# Side-chain replacements in a minibinder against a putative pre-16S rRNA nuclease

The most distinctive residue of this site was a tryptophan on a target helix, with hydrophobic residues to one side and polar ones to the other. The target was a putative pre-16S rRNA nuclease from Alphaproteobacteria, possibly just one domain of it, and the binder was a 78-residue helical miniprotein. All structures and binding effects described here were computed, not measured.

Target sequence: MPICKLNHIKDAISGGQRLLGLDIGKKTIGLALSDKSLAIASPIKILWRSKFTPDIHSIFELVDQEEVGAMVLGWPANMDGSVGPRCDSVRDFAHAMMRIRDIPVVFQDERLSTQAVESAMVEADMTRAKRAQRRDALAAVWILQSALDRLHDDQITPSLPNR

Starting binder: MKKVYKILLRFIRKYSKVIQKIFDQLGENGNLESFQKKFEKLKKKLRKAKSSKELSEIEKEIRELLKKLLIVFYAYNN

Co-folded model of the target and the binder:
């Protein structure tokens, strides 16, 4: 079932289900959740990584609680669009997750996501200390909102360049 | 072309309450003048747009600005 393209996500989920956005990092997983109309993303939490199985069980509890129908994983391509070790790690995470629970997964290009979050906070004159506290929690929001914005566009561009 | 413009107007209406709430809540906690100026500039571009390519580019700029405003809103409201 599996890895989906973004333009097929509405076919892959039931009406009223939400999307869950994941920013998979080395030490943390940032989590964001969409509304049921698939319009607005909001932050949920940062999950501090331990072992894969307990981490994924925590994520699946959220999937059940919030009626999540599909997941959007940030795709950390290199800035030139090429696939690097971070992308391999995300792909491995997605496949391992789907072996436990068959849920649709979409990859969302996250190049510039950290820069965009930082730029927004700088433009609002937030202090360096406050920006540092918020940066990681909000990367998942940017990733998920970018996917949601593309769902409203009748033109679907590739979300994973260099395929 | 008129269909893309109508879609953008519907998008603006859908988010107008959210945008106003963001401006109201952030007025005490951040510098919103830059965001307000950018939004007004984009509204002027929308009124002047002549092609579907221009409308598509303006839509992307508006969505980008709204994403930044959502980030700032969440950053101040935990």
């Amino acid at each position: 079932m599996p890895i989906c393209k973004l333009n097929h996500i509405k076919d892959a989920i039931s009406g009223g289900q939400r999307l869950l956005g994941l920013d998979i990092g080395k030490k943390t997983i940032g989590l964001a959740l969409s509304d049921k109309s698939l319009a607005i993303a909001s932050p949920i939490k940062i999950l501090w990584r331990s072992k894969f199985t307990p981490d994924i069980h925590s994520i699946f509890e959220l999937v059940d609680q919030e009626e999540v129908g599909a997941m959007v994983l940030g795709w950390p391509a290199n800035m030139d669009g090429s696939v690097g070790p971070r992308c391999d790690s995300v792909r491995d995470f997605a496949h391992a997750m789907m072996r436990i629970r068959d849920i649709p997964v979409v990859f969302q290009d996250e190049r510039l996501s950290t820069q965009a979050v930082e730029s927004a906070m700088v433009e609002a004159d937030m202090t360096r200390a406050k920006r540092a506290q918020r940066r990681d929690a909000l990367a998942a929001v940017w990733i998920l909102q970018s996917a949601l914005d593309r769902l409203h566009d009748d033109q679907i561009t590739p979300s994973l360049p260099n395929r | 072309m008129k269909k893309v413009y109508k879609i953008l107007l519907r998008f603006i209406r859908k988010y107008s309450k959210v945008i106003q709430k963001i401006f109201d809540q952030l007025g005490e906690n951040g510098n919103l003048e830059s965001f307000q100026k950018k939004f007004e500039k984009l509204k002027k571009k929308l009124r002047k747009a002549k092609s579907s390519k221009e409308l598509s580019e303006i839509e992307k700029e508006i969505r980008e600005l709204l994403k930044k405003l959502l980030i700032v809103f969440y950053a101040y409201n935990n």

The binder's third helix lay against that tryptophan, Trp142, while its second helix met the target's Glu123 and its first reached the target's Ile40. Each mutant was made from, and compared with, the best design so far, which I call the working design.

## I71L

The binder's Ile71 sat mid-interface on the third helix, against the target's Val117, Ala120, Leu138, Val141 and Trp142. The way I see it, I71L was a predicted loss for binding, and it was dropped.

Leucine kept the other partners but lost Leu138, and the binder's loop residue Asn31 let go of the target's Ala124 and Asp125. Since the two side chains are isomers, this hydrophobic patch probably preferred isoleucine's shape.

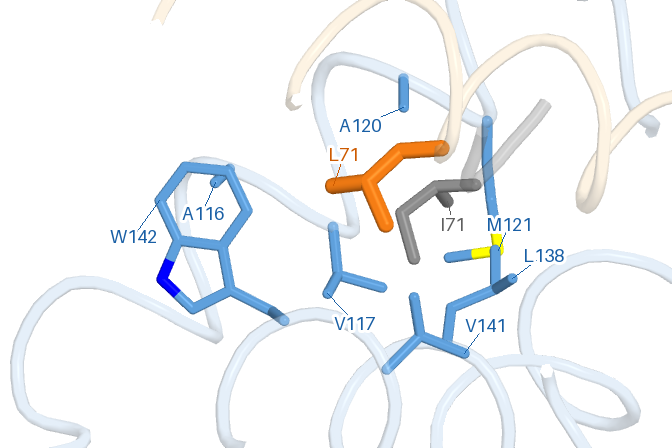
I71L near target Val117, Leu138, Val141 and Trp142, with the old side chain gray, the new one orange and target residues blue. Dashes in these pictures mark polar contacts in a single prediction; the text counts only contacts that most of the models share.

## K68D and N78D

The binder's Lys68 rested on the target's Ala120 and Trp142, while its terminal Asn78 only grazed the target's Arg134. Per the model, the pair probably lowered affinity sharply, so neither was kept.

No reliable bound structure emerged. A short, negative aspartate would cover little of the tryptophan and could repel the target's nearby Glu123, although N78D may have contributed too.

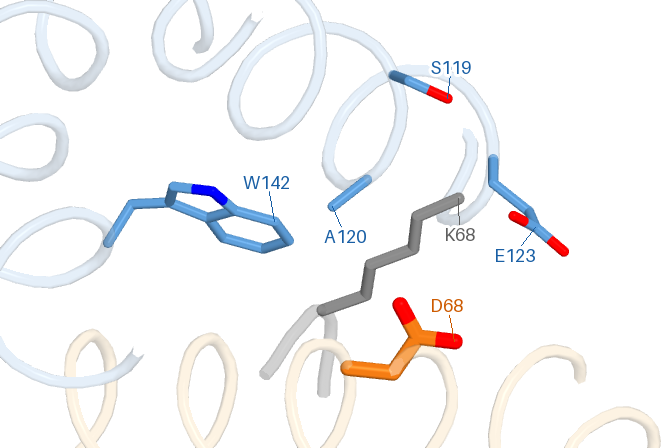
K68D, laid onto the working design's pose, near target Ser119, Ala120, Glu123 and Trp142.

## A75L

Near the end of the third helix, the binder's Ala75 nestled against the target's Met121, Met126 and Arg134, and its backbone hydrogen-bonded to that arginine. When introduced into this binder, A75L severely impaired predicted binding and was set aside.

The mutant could not be placed with confidence. My inference is that leucine needed more room than this spot offered.

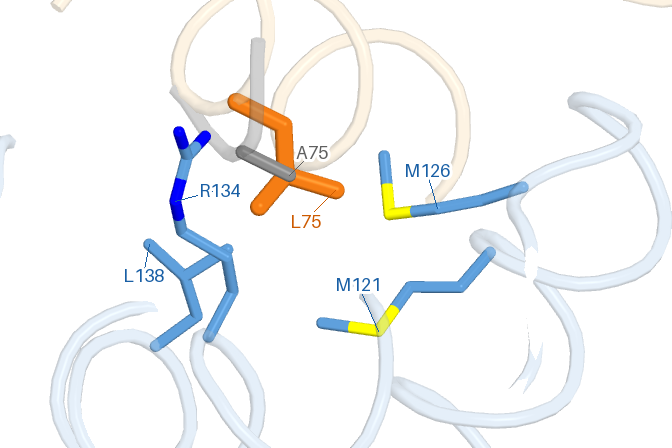
A75L among target Met121, Met126, Arg134 and Leu138.

## G27A and N78Q

The binder's Gly27 lay in a loop with no lasting target contact, and Asn78 only brushed the target's Arg134. Basically, these replacements pushed predicted binding nowhere, and the working design stayed as it was.

Ala27 remained clear of the target. The longer Gln78 settled against Arg134, while the binder's Arg63 lost touch with the target's His152. An extra contact at the flexible chain end was apparently worth little.

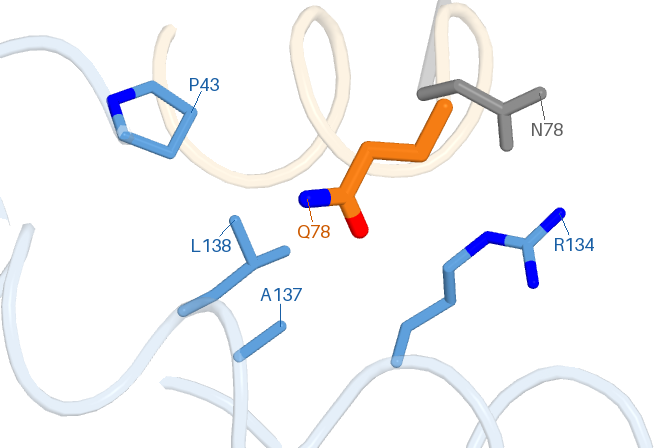
N78Q near target Pro43, Arg134, Ala137 and Leu138.

## E64I and V72R

On the third helix, the binder's Glu64 touched the target's Trp142, and Val72 sat on the target's Ala120 and Ala124. Once both replacements were in the sequence, expected affinity was lower, so they were discarded.

Ile64 found no stable partner. Arg72 left Ala120 and formed a salt bridge and a hydrogen bond to the backbone at the target's Glu123. Meanwhile, the binder's Ser34 lost its hydrogen bond to that glutamate, and Asn31 lost its contacts. The new salt bridge may have come at the expense of existing interactions, though either replacement could have caused the decline.

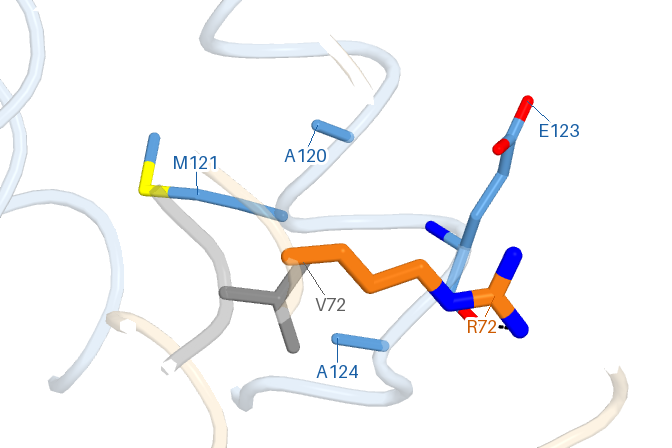
V72R near target Ala120, Met121, Glu123 and Ala124.

## A75K

This mutant put lysine in place of the binder's Ala75, between the target's Met121, Met126 and Arg134. Predicted binding with A75K worsened greatly, and alanine stayed.

There was no trustworthy pose to inspect. Lysine probably shared leucine's crowding problem, with the added burden of a positive charge beside Arg134.

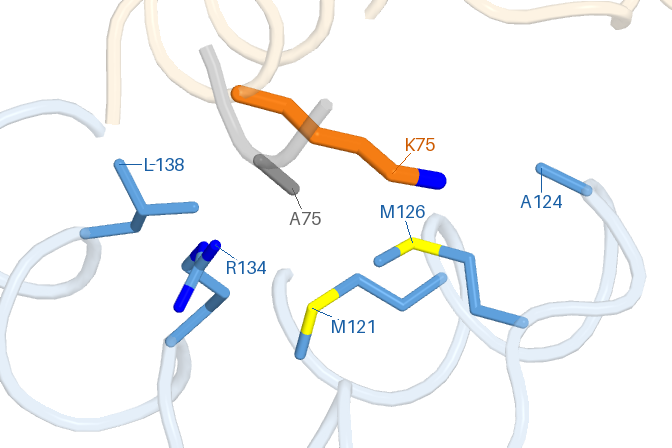
A75K, laid onto the working design's pose, near target Met121, Met126, Arg134 and Leu138.

## A75S

Here serine replaced the same binder alanine, again beside the target's methionines and Arg134. As I read the prediction, A75S was a non-event for binding, and it was not adopted.

Ser75 lost Met121 but kept Met126, Arg134 and the backbone hydrogen bond. Elsewhere, the binder's first helix gained contact with the target's His152 and Ile156, while its third lost a little packing. Tolerance of a small polar residue suggested that size mattered more here than hydrophobicity.

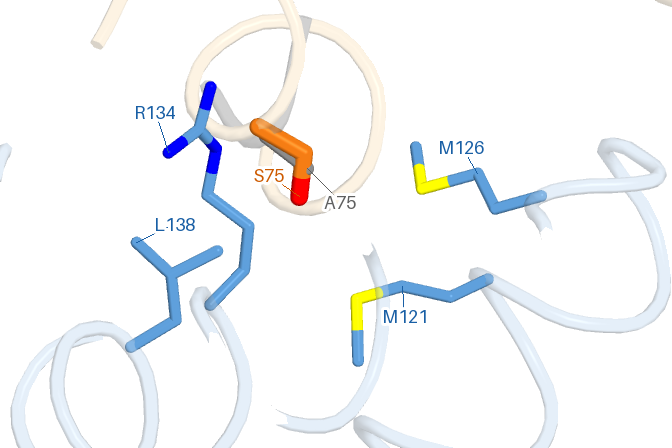
A75S among target Met121, Met126, Arg134 and Leu138.

## E64M and I71L

The binder's Glu64 and Ile71 both touched the target's Trp142, with Ile71 also covering the adjoining hydrophobic patch. Per the model, replacing them probably reduced affinity, and the mutant was dropped.

Its binding mode was too uncertain to assign contacts. I71L had already fared poorly alone, so methionine evidently did not rescue it, but its own effect remained unknown.

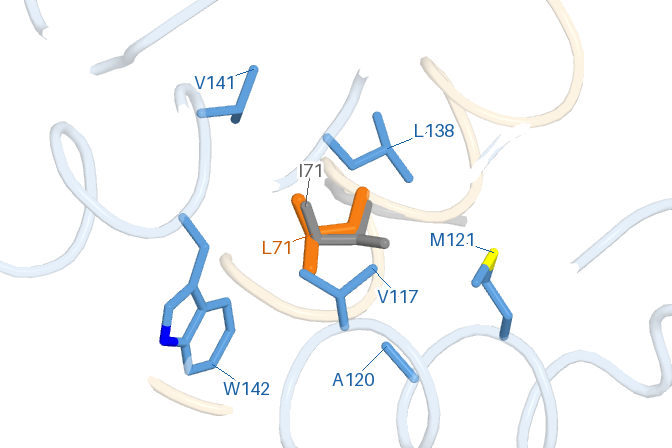
I71L near target Val117, Ala120, Leu138, Val141 and Trp142.

## L8Y and R63Q

The binder's Leu8, on the first helix, had no consistent target contact. Its Arg63, on the third, lay against the target's Asp149 and His152 and formed a salt bridge with the aspartate. Introduced together, L8Y and R63Q improved predicted binding, and this mutant became the working design.

Tyr8 reached the target's Ile156. Gln63 still touched Asp149 but gave up the salt bridge and His152. The aromatic ring may have usefully extended the hydrophobic interface, and the binder's Lys67 still offered Asp149 a positive partner. Neither replacement was tested alone.

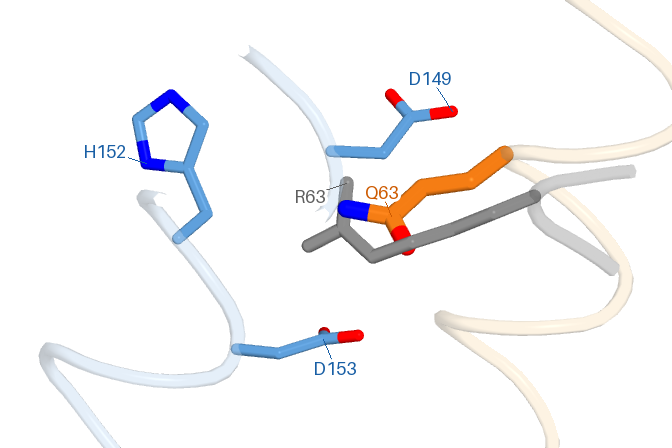
R63Q near target Asp149, His152 and Asp153.

## A75V

In the new working design, the binder's Ala75 touched the target's Met126 and Arg134 and retained its backbone hydrogen bond. Basically, A75V pushed predicted binding steeply downward, so it was not kept.

Valine added contact with the target's Met121 but lost the hydrogen bond to Arg134. The binder's Ser34, Phe35 and Tyr74 also shed contacts, although Tyr76 gained a hydrogen bond to the target's Ala124 backbone. Even this modest extra bulk seemed enough to shift the helix.

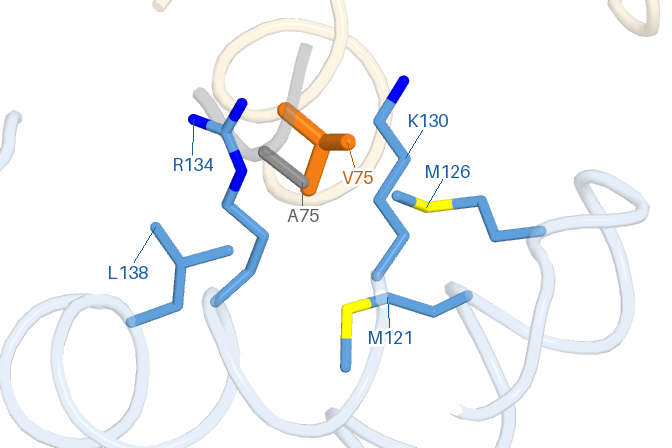
A75V near target Met121, Met126, Lys130, Arg134 and Leu138.

## G30R and V72D

The binder's loop residue Gly30 skimmed the target's Ala124, and Val72 covered Ala120 and Ala124. With both replacements in the sequence, expected affinity was far lower, and both were abandoned.

No convincing complex was found. Aspartate would put a charge on a nonpolar surface near the target's Glu123, and losing glycine might strain the loop. Either could have been responsible.

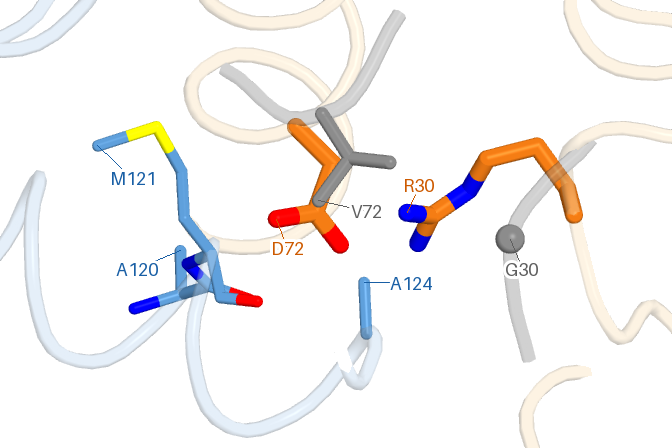
V72D and G30R, laid onto the working design's pose, near target Ala120, Met121 and Ala124.

## K68R

The binder's Lys68 lay across the target's Ala120 and Trp142 without a salt bridge. Predicted binding with K68R improved greatly, making this the working design.

Arginine kept that packing, hydrogen-bonded to both the side chain and backbone of the target's Ser119, and formed a salt bridge with Glu123. The binder's Tyr15 also picked up the target's His152. The charge was unchanged, so the likely advantage was the guanidinium group's longer reach and multiple hydrogen-bond donors.

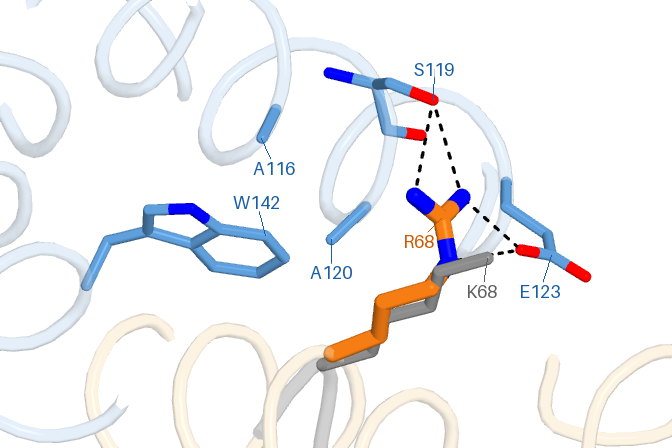
K68R near target Ala116, Ser119, Ala120, Glu123 and Trp142.

## Y8Q and F11V

On the first helix, the binder's Tyr8 touched the target's Ile156, and Phe11 touched both His152 and Ile156. To my eye, the pair was a non-event for predicted binding, and the aromatics stayed.

Gln8 still reached Ile156, whereas Val11 barely met His152. This edge of the interface seemed forgiving, which cautioned against crediting the earlier gain to tyrosine's ring.

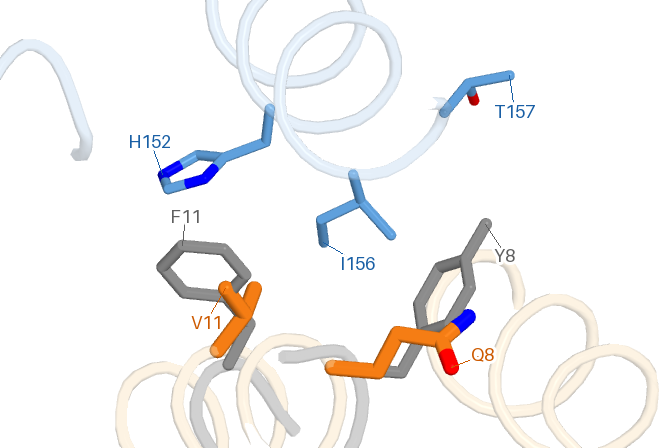
F11V and Y8Q near target His152, Ile156 and Thr157.

## E59Q and R68L

The binder's Glu59 hydrogen-bonded to the target's His152 and sat close to the like-charged Asp153. Its Arg68 engaged the target's Ser119, Ala120, Glu123 and Trp142. Per the model, these replacements probably cut affinity heavily, and they were dropped.

Gln59 shifted to the target's Ile156, and the binder's Phe11 and Tyr15 lost His152. Leu68 kept Ala120 and Trp142 but none of the polar interactions. Given the K68R result, I suspect that loss dominated, though E59Q was never isolated.

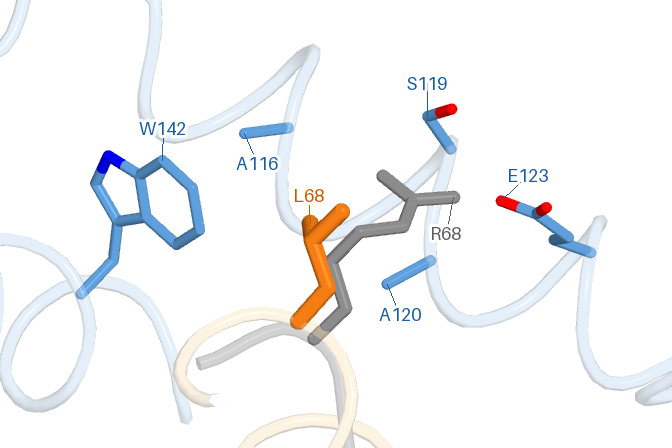
R68L near target Ala116, Ser119, Ala120, Glu123 and Trp142.

## L66N and K67R

The binder's Leu66 only grazed the target's Ile40. Its Lys67 lay on the target's Trp142 and Gln145, hydrogen-bonded to Ser146 and formed a salt bridge with Asp149. When introduced into this binder, L66N and K67R improved predicted binding, and both were carried forward.

Asn66 stayed peripheral. Arg67 preserved the packing and salt bridge but rested on Ser146 without the hydrogen bond. The binder's Tyr15 traded packing on the target's His152 for packing and a hydrogen bond at Asp149, Val18 reached Ile40, and Glu64 left Trp142. A better-seated first helix may explain the gain, which could not be assigned to either replacement.

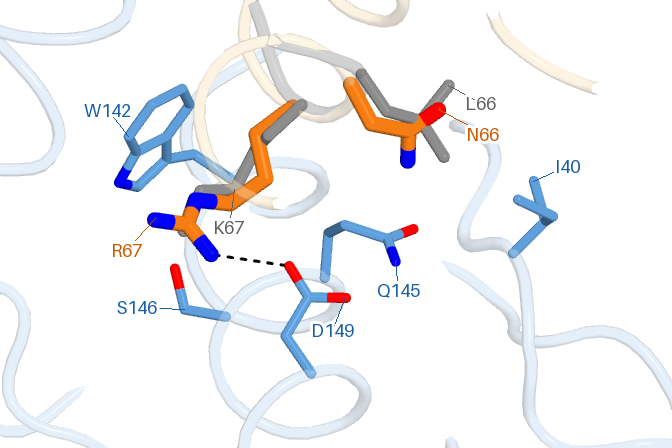
K67R and L66N near target Ile40, Trp142, Gln145, Ser146 and Asp149.

## The final design

The best design carried L8Y, R63Q, L66N, K67R and K68R. It had a confidently modelled interface and was predicted to bind far better than the starting binder.

Final binder: MKKVYKIYLRFIRKYSKVIQKIFDQLGENGNLESFQKKFEKLKKKLRKAKSSKELSEIEKEIQELNRRLLIVFYAYNN

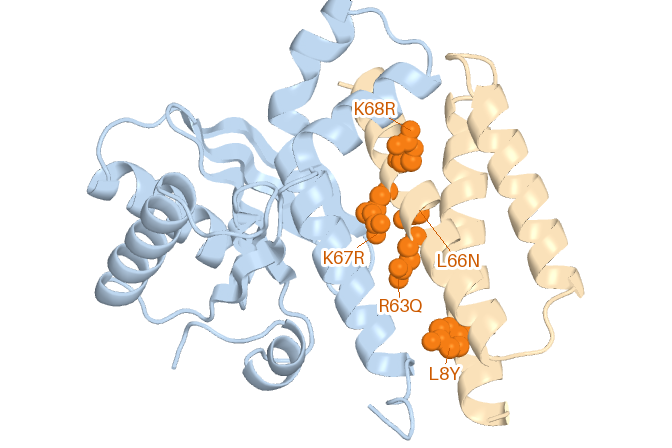
The whole final complex, with the target pale blue, the binder pale orange and side chains that differ from the start as orange spheres.

## What this target wants from a binder

The predictions favored a hydrophobic center on the binder's third helix, with isoleucine rather than leucine at 71 against the target's Val117, Leu138, Val141 and Trp142. The binder's Leu70 and Tyr74 extended that center toward the target's strand at Ile40 to Pro43, but were never varied. Nonpolar Val72 covered the target's Ala120 and Ala124, and both mutants with a charge there fared worse, each alongside another replacement.

Beside the target's Trp142, the predictions favored long, positive side chains. Arginine at binder position 68, linking the target's Ser119 and Glu123, was the clearest single gain. Arginine at 67 paired with the target's Asp149, though its advantage came jointly with Asn66, just as that of Gln63 came with Tyr8. Binder positions 8, 11 and 78 looked tolerant.

The clearest thing to avoid, by these predictions, was bulk at binder position 75, where alanine and serine fitted but valine, leucine and lysine did not. Acidic or purely hydrophobic residues at 68 also looked like poor choices.